# Changing a minibinder against a cupin type-2 domain-containing protein

Target sequence: MDVETALNMISVVDLSEGKRTDLPDGSWVCELVSGPLNGAECTTMGFSTWRPGASTRQMVHETEEMAFIVSGEGKLSVGDKFVSYKAGQGVLIPAGVPHGVVNDSDQDMTMVYIFSHPEYPPTKAAGES

Starting binder sequence: NEEEEAEEKEAKLLKKMDPKQIKIYFLHTGSWPKSAEELARKAGISEEQAAVLLKELRQMQQQ

Folding the sequences together gives this model.
Amino acid sequence: MDVETALNMISVVDLSEGKRTDLPDGSWVCELVSGPLNGAECTTMGFSTWRPGASTRQMVHETEEMAFIVSGEGKLSVGDKFVSYKAGQGVLIPAGVPHGVVNDSDQDMTMVYIFSHPEYPPTKAAGES
Amino acid sequence: NEEEEAEEKEAKLLKKMDPKQIKIYFLHTGSWPKSAEELARKAGISEEQAAVLLKELRQMQQQ
């Protein structure tokens, strides 16, 4: 691959240019790198903000999820248990592990999230409601 | 009332989304549309498009 071709394949995406999905509580997720957006072959990366009081449904991904907590603190909900995390920490959520996002603090929690999949991975809701 | 306000807020959010974003939204909220007609009305898409999307969402929900 020549250099000119390689340069045309590199993507630099500002957060304001990402594909943002707003949730009803004011939380949001923003895809920045993926197959559909910029031709990533293996990985999705995005940024998310979780408002005070956020609590999502638990989900199960077929692939690994990783995160780096950029600011604030919060928890993963895993069944009826919780795993706390805070700014400066890396998080591994293995494939098949049910998890949701909880922010029971009084500030926003923000993170970079990563899927080992070139788009939102095959995902199922945890639980039978 | 609060229920009516919540539905209007949800519709405003959904009408800005493409099908992938709508799936992500409902995976996170867990507030699943009951029918293709309801989804079409809230998201401002055709009933045909909503039926396809609802089938995909059901497969993701295992229900």
């Amino acid at each position: 691959m020549d250099v000119e071709t390689a340069l045309n394949m590199i993507s630099v995406v500002d957060l304001s240019e990402g594909k943002r999905t707003d949730l009803p509580d004011g939380s949001w997720v923003c895809e920045l790198v993926s197959g559909p957006l910029n031709g990533a072959e293996c990985t999705t990366m995005g940024f998310s903000t979780w408002r005070p009081g956020a609590s999502t449904r638990q989900m199960v991904h077929e692939t690994e999820e990783m995160a780096f907590i950029v600011s604030g603190e919060g928890k993963l909900s895993v069944g009826d248990k919780f795993v706390s995390y805070k700014a400066g920490q890396g998080v591994l959520i293995p494939a098949g592990v049910p998890h949701g996002v909880v922010n029971d603090s009084d500030q926003d929690m923000t993170m970079v999230y990563i899927f080992s999949h070139p788009e939102y991975p095959p995902t199922k809701a945890a639980g039978e409601s | 009332n609060e229920e009516e306000e919540a539905e209007e807020k949800e519709a405003k959010l959904l009408k800005k989304m493409d099908p992938k974003q709508i799936k992500i939204y409902f995976l996170h909220t867990g507030s699943w549309p009951k029918s293709a007609e309801e989804l079409a009305r809230k998201a401002g898409i055709s009933e045909e498009q909503a039926a396809v999307l609802l089938k995909e969402l059901r497969q993701m929900q295992q229900q």

Every structure and effect described here comes from a computed model of the interface, and none is measured.

## Mutant 1

The binder's Lys20, in helix 2, grazes target Pro36 and Glu119. Does serine in place of Lys20 qualify as a predicted improvement?

Result: It doesn't; predicted binding is about flat, and the starting design remains the current lead. Serine hydrogen-bonds to target Lys19, while binder Gln21 and His28 lose their hydrogen bonds to target Thr21 and Arg57, respectively. Gain and loss may cancel.

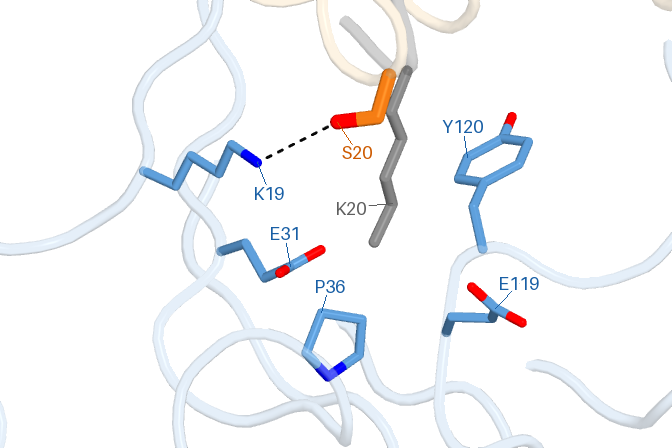
Serine (orange) in place of Lys20 (gray), with target Lys19, Pro36 and Glu119 (blue). Each close-up shows one of several predicted models, with close polar atoms joined by dashes; only those that persist from model to model count as bonds in the text.

## Mutant 2

Gln63, the binder's last residue, has no lasting contact with the target. Is histidine in place of Gln63 predicted to outperform the current lead?

Result: No, the two are on par. Histidine finds no steady partner either, so this position probably contributes little.

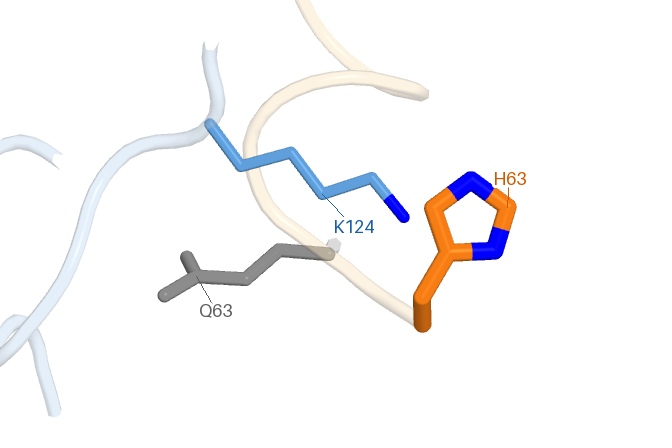
Histidine in place of Gln63 near target Lys124, with the old binder laid onto the new pose.

## Mutant 3

Binder Ile24, in helix 2, rests against target Tyr120. How would you characterise the outcome of lysine in place of Ile24?

Result: Predicted binding is severely impaired, and the model cannot place the binder reliably. A charged, flexible side chain is probably a poor substitute for a compact hydrophobic one against this ring.

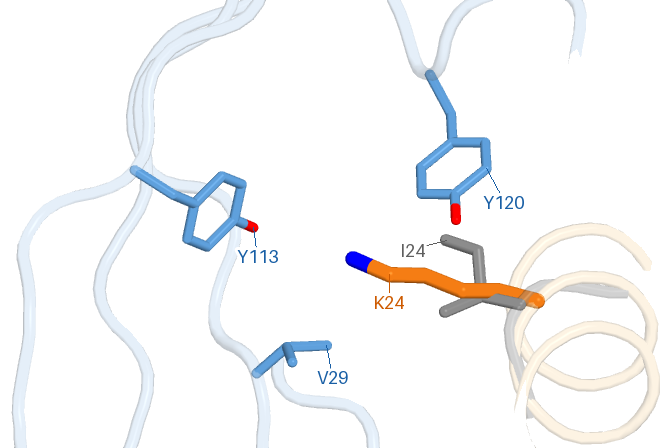
Lysine in place of Ile24, laid onto the earlier pose, with target Val29, Tyr113 and Tyr120.

## Mutant 4

Binder Leu27, in helix 2, lies against target Tyr120 and Thr123. Is phenylalanine in place of Leu27 positive, negative or null for predicted affinity?

Result: Negative, most likely. The ring keeps both contacts and adds target Met59, and binder Met60 reaches target Lys124. However, binder Lys9 and Gln21 lose their hydrogen bonds to target Pro24 and Thr21, respectively. The rigid bulk may nudge the binder out of position.

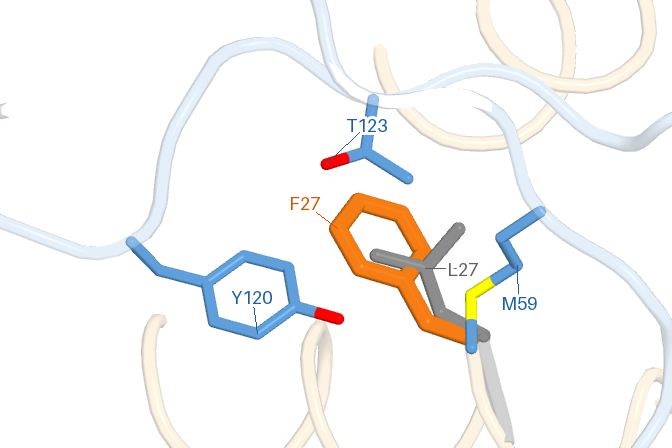
Phenylalanine in place of Leu27, with target Met59, Tyr120 and Thr123.

## Mutant 5

Trp32, in a binder loop, makes no consistent target contact. Does phenylalanine in place of Trp32 leave predicted binding unchanged?

Result: Yes, essentially. The smaller ring also stays clear of the target, so the interface probably has little to gain or lose.

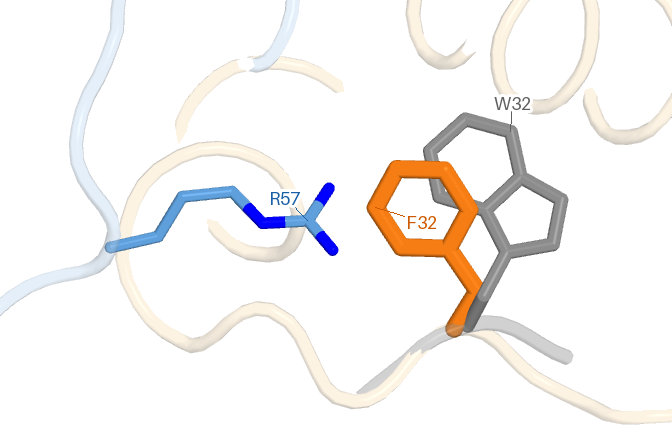
Phenylalanine in place of Trp32, with target Arg57.

## Mutant 6

In helix 2, binder Gln21 touches target Lys19 and hydrogen-bonds to Thr21 and the Arg20 backbone, while binder Thr29 touches target Pro24. Should glycine in place of Gln21, with tryptophan in place of Thr29, count as a predicted gain?

Result: No, the pair loses predicted binding and leaves the pose uncertain. Glycine removes a hydrogen-bonding side chain and may loosen the helix, while tryptophan may crowd target Pro24. Either change could be responsible.

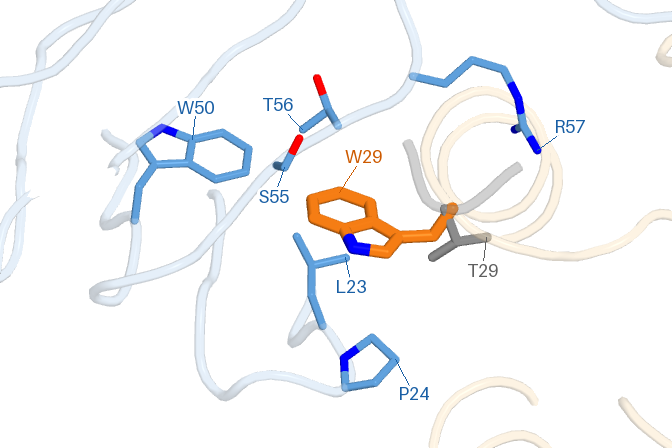
Tryptophan in place of Thr29, with target Leu23, Pro24, Trp50 and Thr56.

## Mutant 7

Binder Tyr25, in helix 2, covers target Leu23 and Pro24, and binder Gln61, in helix 4, brushes target Arg57 and Ala125. Does histidine in place of Tyr25, with tryptophan in place of Gln61, qualify as a predicted improvement?

Result: It doesn't; predicted binding goes down, and no dependable pose emerges. Histidine may cover the hydrophobic patch less well, or tryptophan may be too bulky. This mutant cannot separate the two.

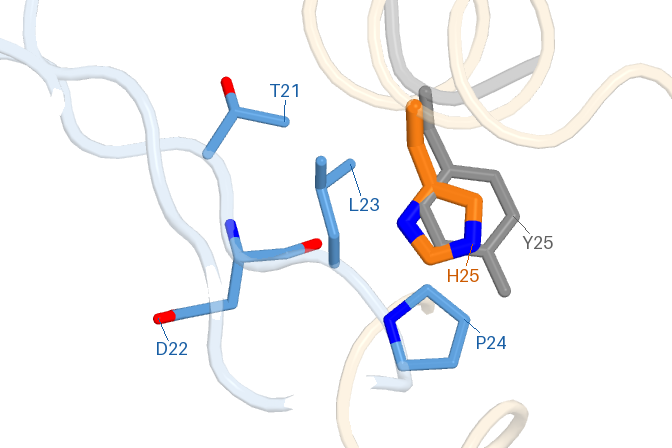
Histidine in place of Tyr25, with target Thr21, Asp22, Leu23 and Pro24.

## Mutant 8

Binder Leu27 contacts target Tyr120 and Thr123, and Gln62, in the binder's tail, skims target Lys124. Is valine in place of Leu27, with alanine in place of Gln62, predicted to outperform the current lead?

Result: No, performance is on par. Valine trades leucine's partners for target Met59, alanine settles against target Ala125 and Ala126, and binder Met60 picks up target Thr123. The packing seems to be redistributed without net benefit.

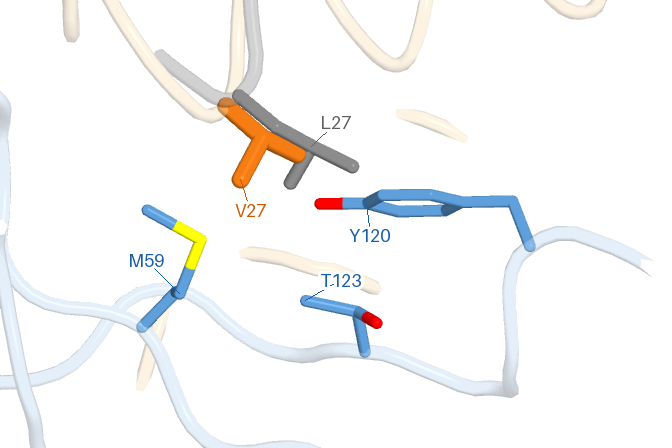
Valine in place of Leu27, with target Met59, Tyr120 and Thr123.

## Mutant 9

Binder Gln21 lies along the target strand at Lys19, hydrogen-bonding to Thr21 and the Arg20 backbone. How would you characterise the outcome of histidine in place of Gln21?

Result: Predicted binding is badly impaired, with no trustworthy pose. Histidine can form hydrogen bonds, but its ring probably cannot match the reach and geometry of glutamine's amide. Losing that amide could also explain mutant 6.

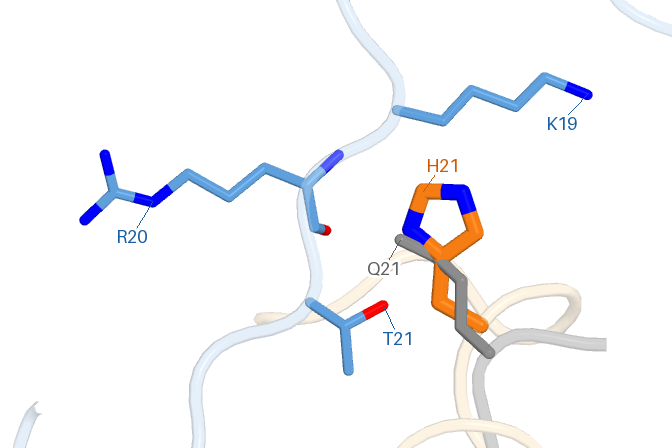
Histidine in place of Gln21, with target Lys19, Arg20 and Thr21.

## Mutant 10

Binder Leu27 uses its side chain to meet target Tyr120 and Thr123. Is glycine in place of Leu27 positive, negative or null for predicted affinity?

Result: Null, most likely. Glycine only grazes target Arg57 and Met59, while binder Met60 gains contact with target Lys124. Leucine's packing appears dispensable, so extra bulk may cost more here than empty space.

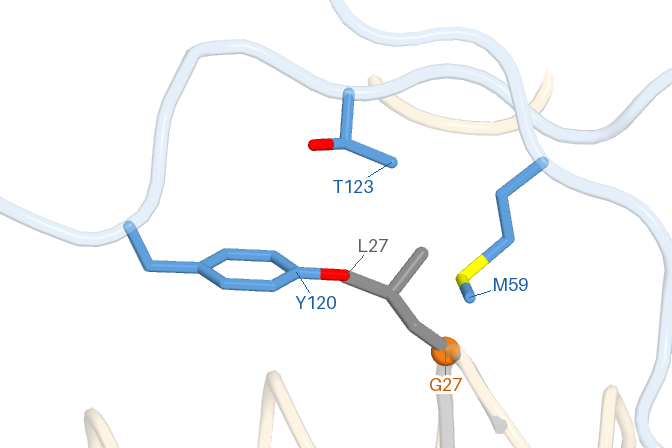
Glycine in place of Leu27, with target Met59, Tyr120 and Thr123.

## Mutant 11

Binder Ile24 presses against target Tyr120. Does leucine in place of Ile24 leave predicted binding unchanged?

Result: No, it goes down. Leucine keeps target Tyr120 and adds Thr21, so the contacts alone don't explain the loss. With both lysine and leucine faring worse, the site may need isoleucine's particular branching as well as its hydrophobicity.

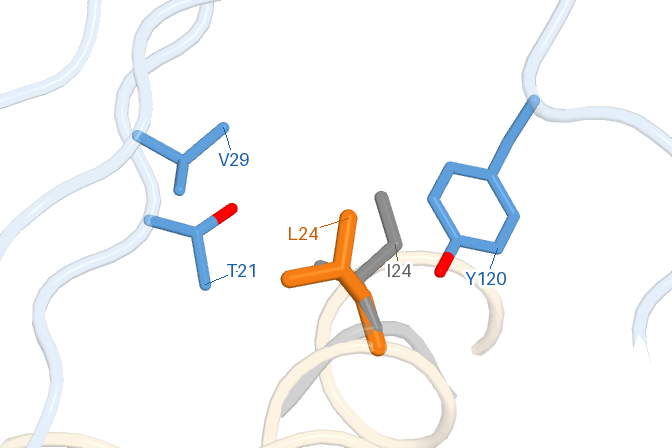
Leucine in place of Ile24, with target Thr21, Val29 and Tyr120.

## Mutant 12

Binder Leu27 offers a nonpolar surface to target Tyr120 and Thr123. Should lysine in place of Leu27 count as a predicted gain?

Result: No, predicted binding falls sharply, and the binder's placement becomes unreliable. Since glycine is tolerated, losing leucine is an unlikely cause. Burying a positive charge in largely nonpolar surroundings is more plausible.

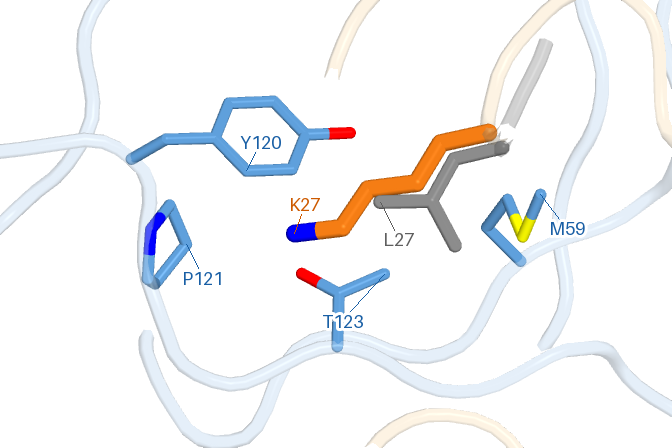
Lysine in place of Leu27, with target Met59, Tyr120, Pro121 and Thr123.

## Mutant 13

Binder Gln62 makes only glancing contact with target Lys124. Does arginine in place of Gln62 qualify as a predicted improvement?

Result: It qualifies; predicted binding goes up, and this mutant becomes the current lead. Arginine has no steady target partner, though binder Leu27 now reaches target Ala125. The contacts offer no clear explanation, and the effect may be indirect.

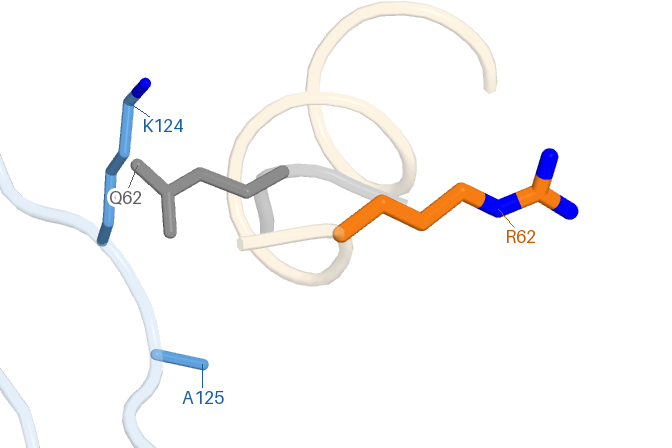
Arginine in place of Gln62, with target Lys124 and Ala125.

## Mutant 14

Binder Gln61 lightly touches target Arg57 and Ala125. Is isoleucine in place of Gln61 predicted to outperform the current lead?

Result: No, it underperforms by a wide margin and yields no reliable pose. Such faint contacts don't account for the loss. A large hydrophobic residue may disturb this end of helix 4, which would also fit the tryptophan in mutant 7.

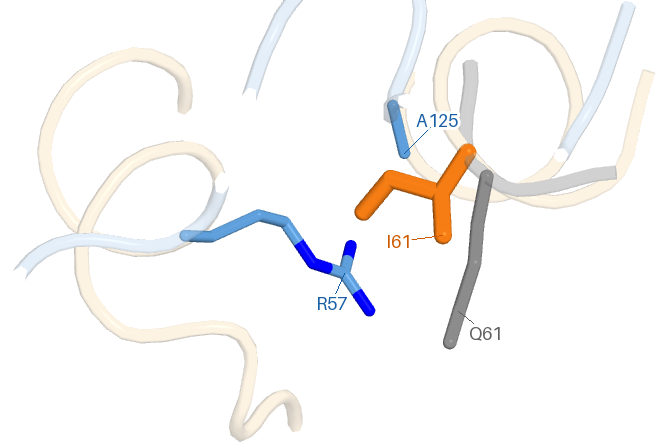
Isoleucine in place of Gln61, with target Arg57 and Ala125.

## Mutant 15

Binder His28, in helix 2, sits among target Leu23, Trp50, Thr56 and Met59, and its backbone hydrogen-bonds to that of target Arg57. How would you characterise the outcome of leucine in place of His28?

Result: Predicted binding improves, and the change joins Arg62 in the current lead. Leucine keeps all those contacts, and binder Leu13 gains target Leu23. This mostly hydrophobic pocket probably favors a side chain with no polar nitrogens to bury.

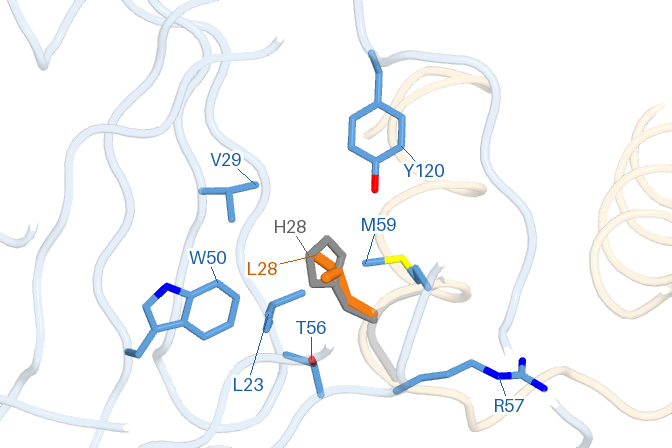
Leucine in place of His28, with target Leu23, Trp50, Thr56, Arg57 and Met59.

## Mutant 16

Binder Gly30, in the loop after helix 2, makes a backbone hydrogen bond to target Ser129. Is glutamate in place of Gly30 positive, negative or null for predicted affinity?

Result: Positive, most likely, and the change is carried forward. Glutamate gives up that bond and only brushes target Thr56 and Arg57. However, the backbones of binder Phe26 and Leu27 now hydrogen-bond to Arg57, and Leu27 gains contact with target Tyr120. The negative charge may help draw the arginine toward the helix end, although no salt bridge appears.

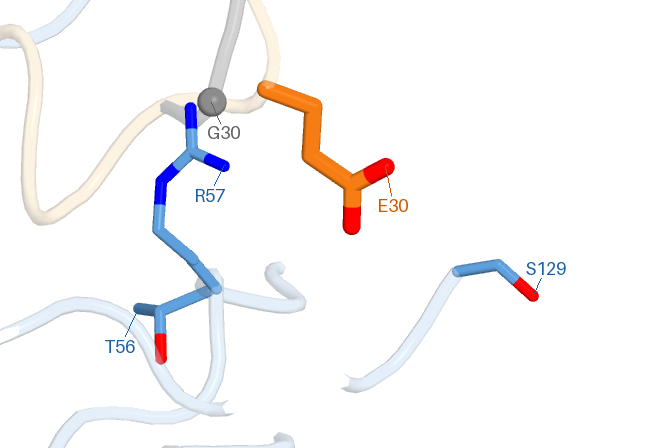
Glutamate in place of Gly30, with target Thr56, Arg57 and Ser129.

## Mutant 17

Binder Ser31, in the same loop, is in marginal contact with target Arg57. Does threonine in place of Ser31 leave predicted binding unchanged?

Result: Yes, roughly, so the current lead keeps serine. Threonine's backbone hydrogen-bonds to Arg57, but this may add little when the binder already holds that arginine.

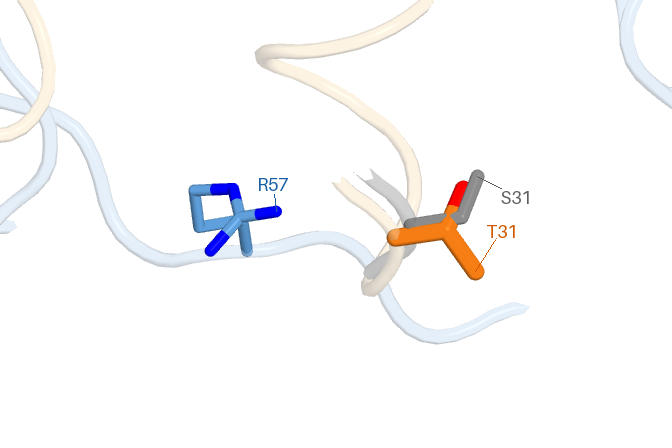
Threonine in place of Ser31, with target Arg57.

## Mutant 18

In the current lead, binder Trp32 now leans on target Arg57. Should phenylalanine in place of Trp32 count as a predicted gain in this setting?

Result: No, predicted binding is about neutral. Phenylalanine loses the contact at no evident cost, suggesting that tryptophan's contribution is minor.

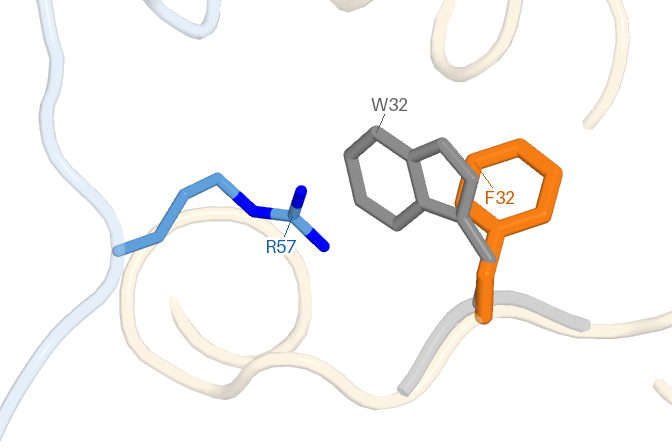
Phenylalanine in place of Trp32, with target Arg57.

## Mutant 19

Binder Leu27 now contacts target Met59, Tyr120 and Thr123 and hydrogen-bonds to Arg57 through its backbone, while binder Ser31 grazes that arginine. Does methionine in place of Leu27, with threonine in place of Ser31, qualify as a predicted improvement?

Result: It qualifies; predicted binding goes up, and both changes enter the current lead. Methionine keeps target Arg57, Met59 and Thr123, and exchanges Tyr120 for Lys124 and Ala125. Threonine's backbone bonds to Arg57, while binder Leu28 loses its backbone bond there.

Threonine alone is neutral in mutant 17, which points to methionine, though the two may cooperate. Flexible and uncharged, methionine plausibly follows the target strand without phenylalanine's rigid bulk or lysine's charge.

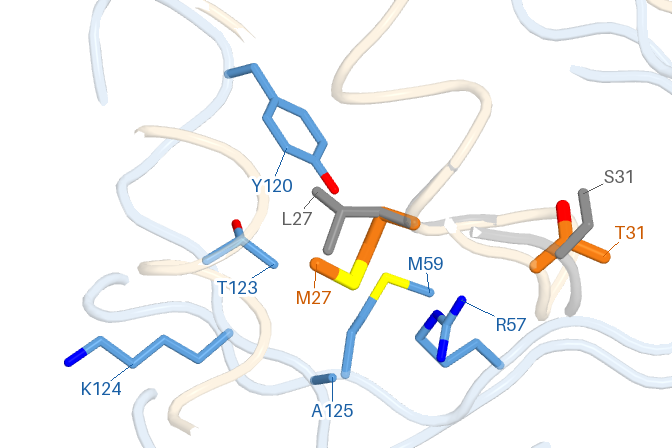
Methionine in place of Leu27 and threonine in place of Ser31, with target Arg57, Met59, Tyr120, Thr123, Lys124 and Ala125.

## The best design and what the target wants

Mutant 19 is the best overall, carrying Met27, Leu28, Glu30, Thr31 and Arg62. Its predicted binding is far better than the starting design's, and its interface is modelled with confidence.

Final binder sequence: NEEEEAEEKEAKLLKKMDPKQIKIYFMLTETWPKSAEELARKAGISEEQAAVLLKELRQMQRQ

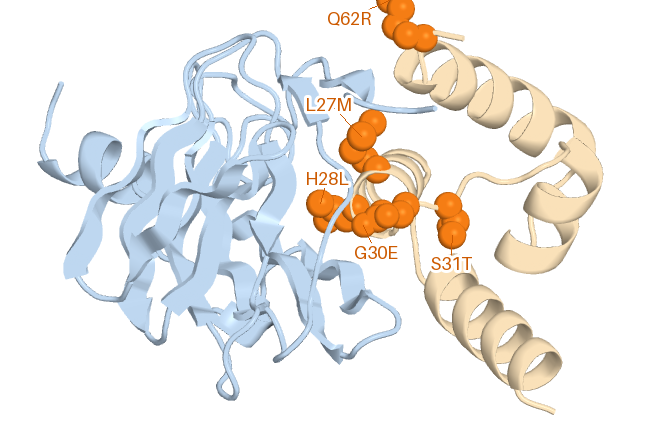
The final complex, with the target pale blue, the binder pale orange and the changed side chains as orange spheres.

The predictions favor an interface built on binder helix 2. Position 21 wants glutamine to hydrogen-bond with target Arg20 and Thr21, and position 24 wants isoleucine against target Tyr120. Leucine suits position 28, in the pocket of target Leu23, Val29, Trp50, Thr56 and Met59. Position 27 tolerates small residues but does best with methionine, tested alongside Thr31. Glutamate is favored at 30, where nearby binder backbone groups engage target Arg57, and arginine at 62, for unclear reasons.

Around this core, binder Lys9, Leu13, Tyr25 and Thr29 gather at target Pro24, binder Asp18 and Lys20 form salt bridges with target Lys19 and Glu119, respectively, and binder Met60 pairs backbones with target Ala125. Of these, only Lys20 is changed on its own, with little effect. The changes tried at 32 and 63 also matter little.

The predictions argue against lysine at 24 or 27, phenylalanine at 27, histidine at 21, isoleucine at 61 and even the conservative leucine at 24. Against this target, shape and polarity appear to matter more than simply adding contacts.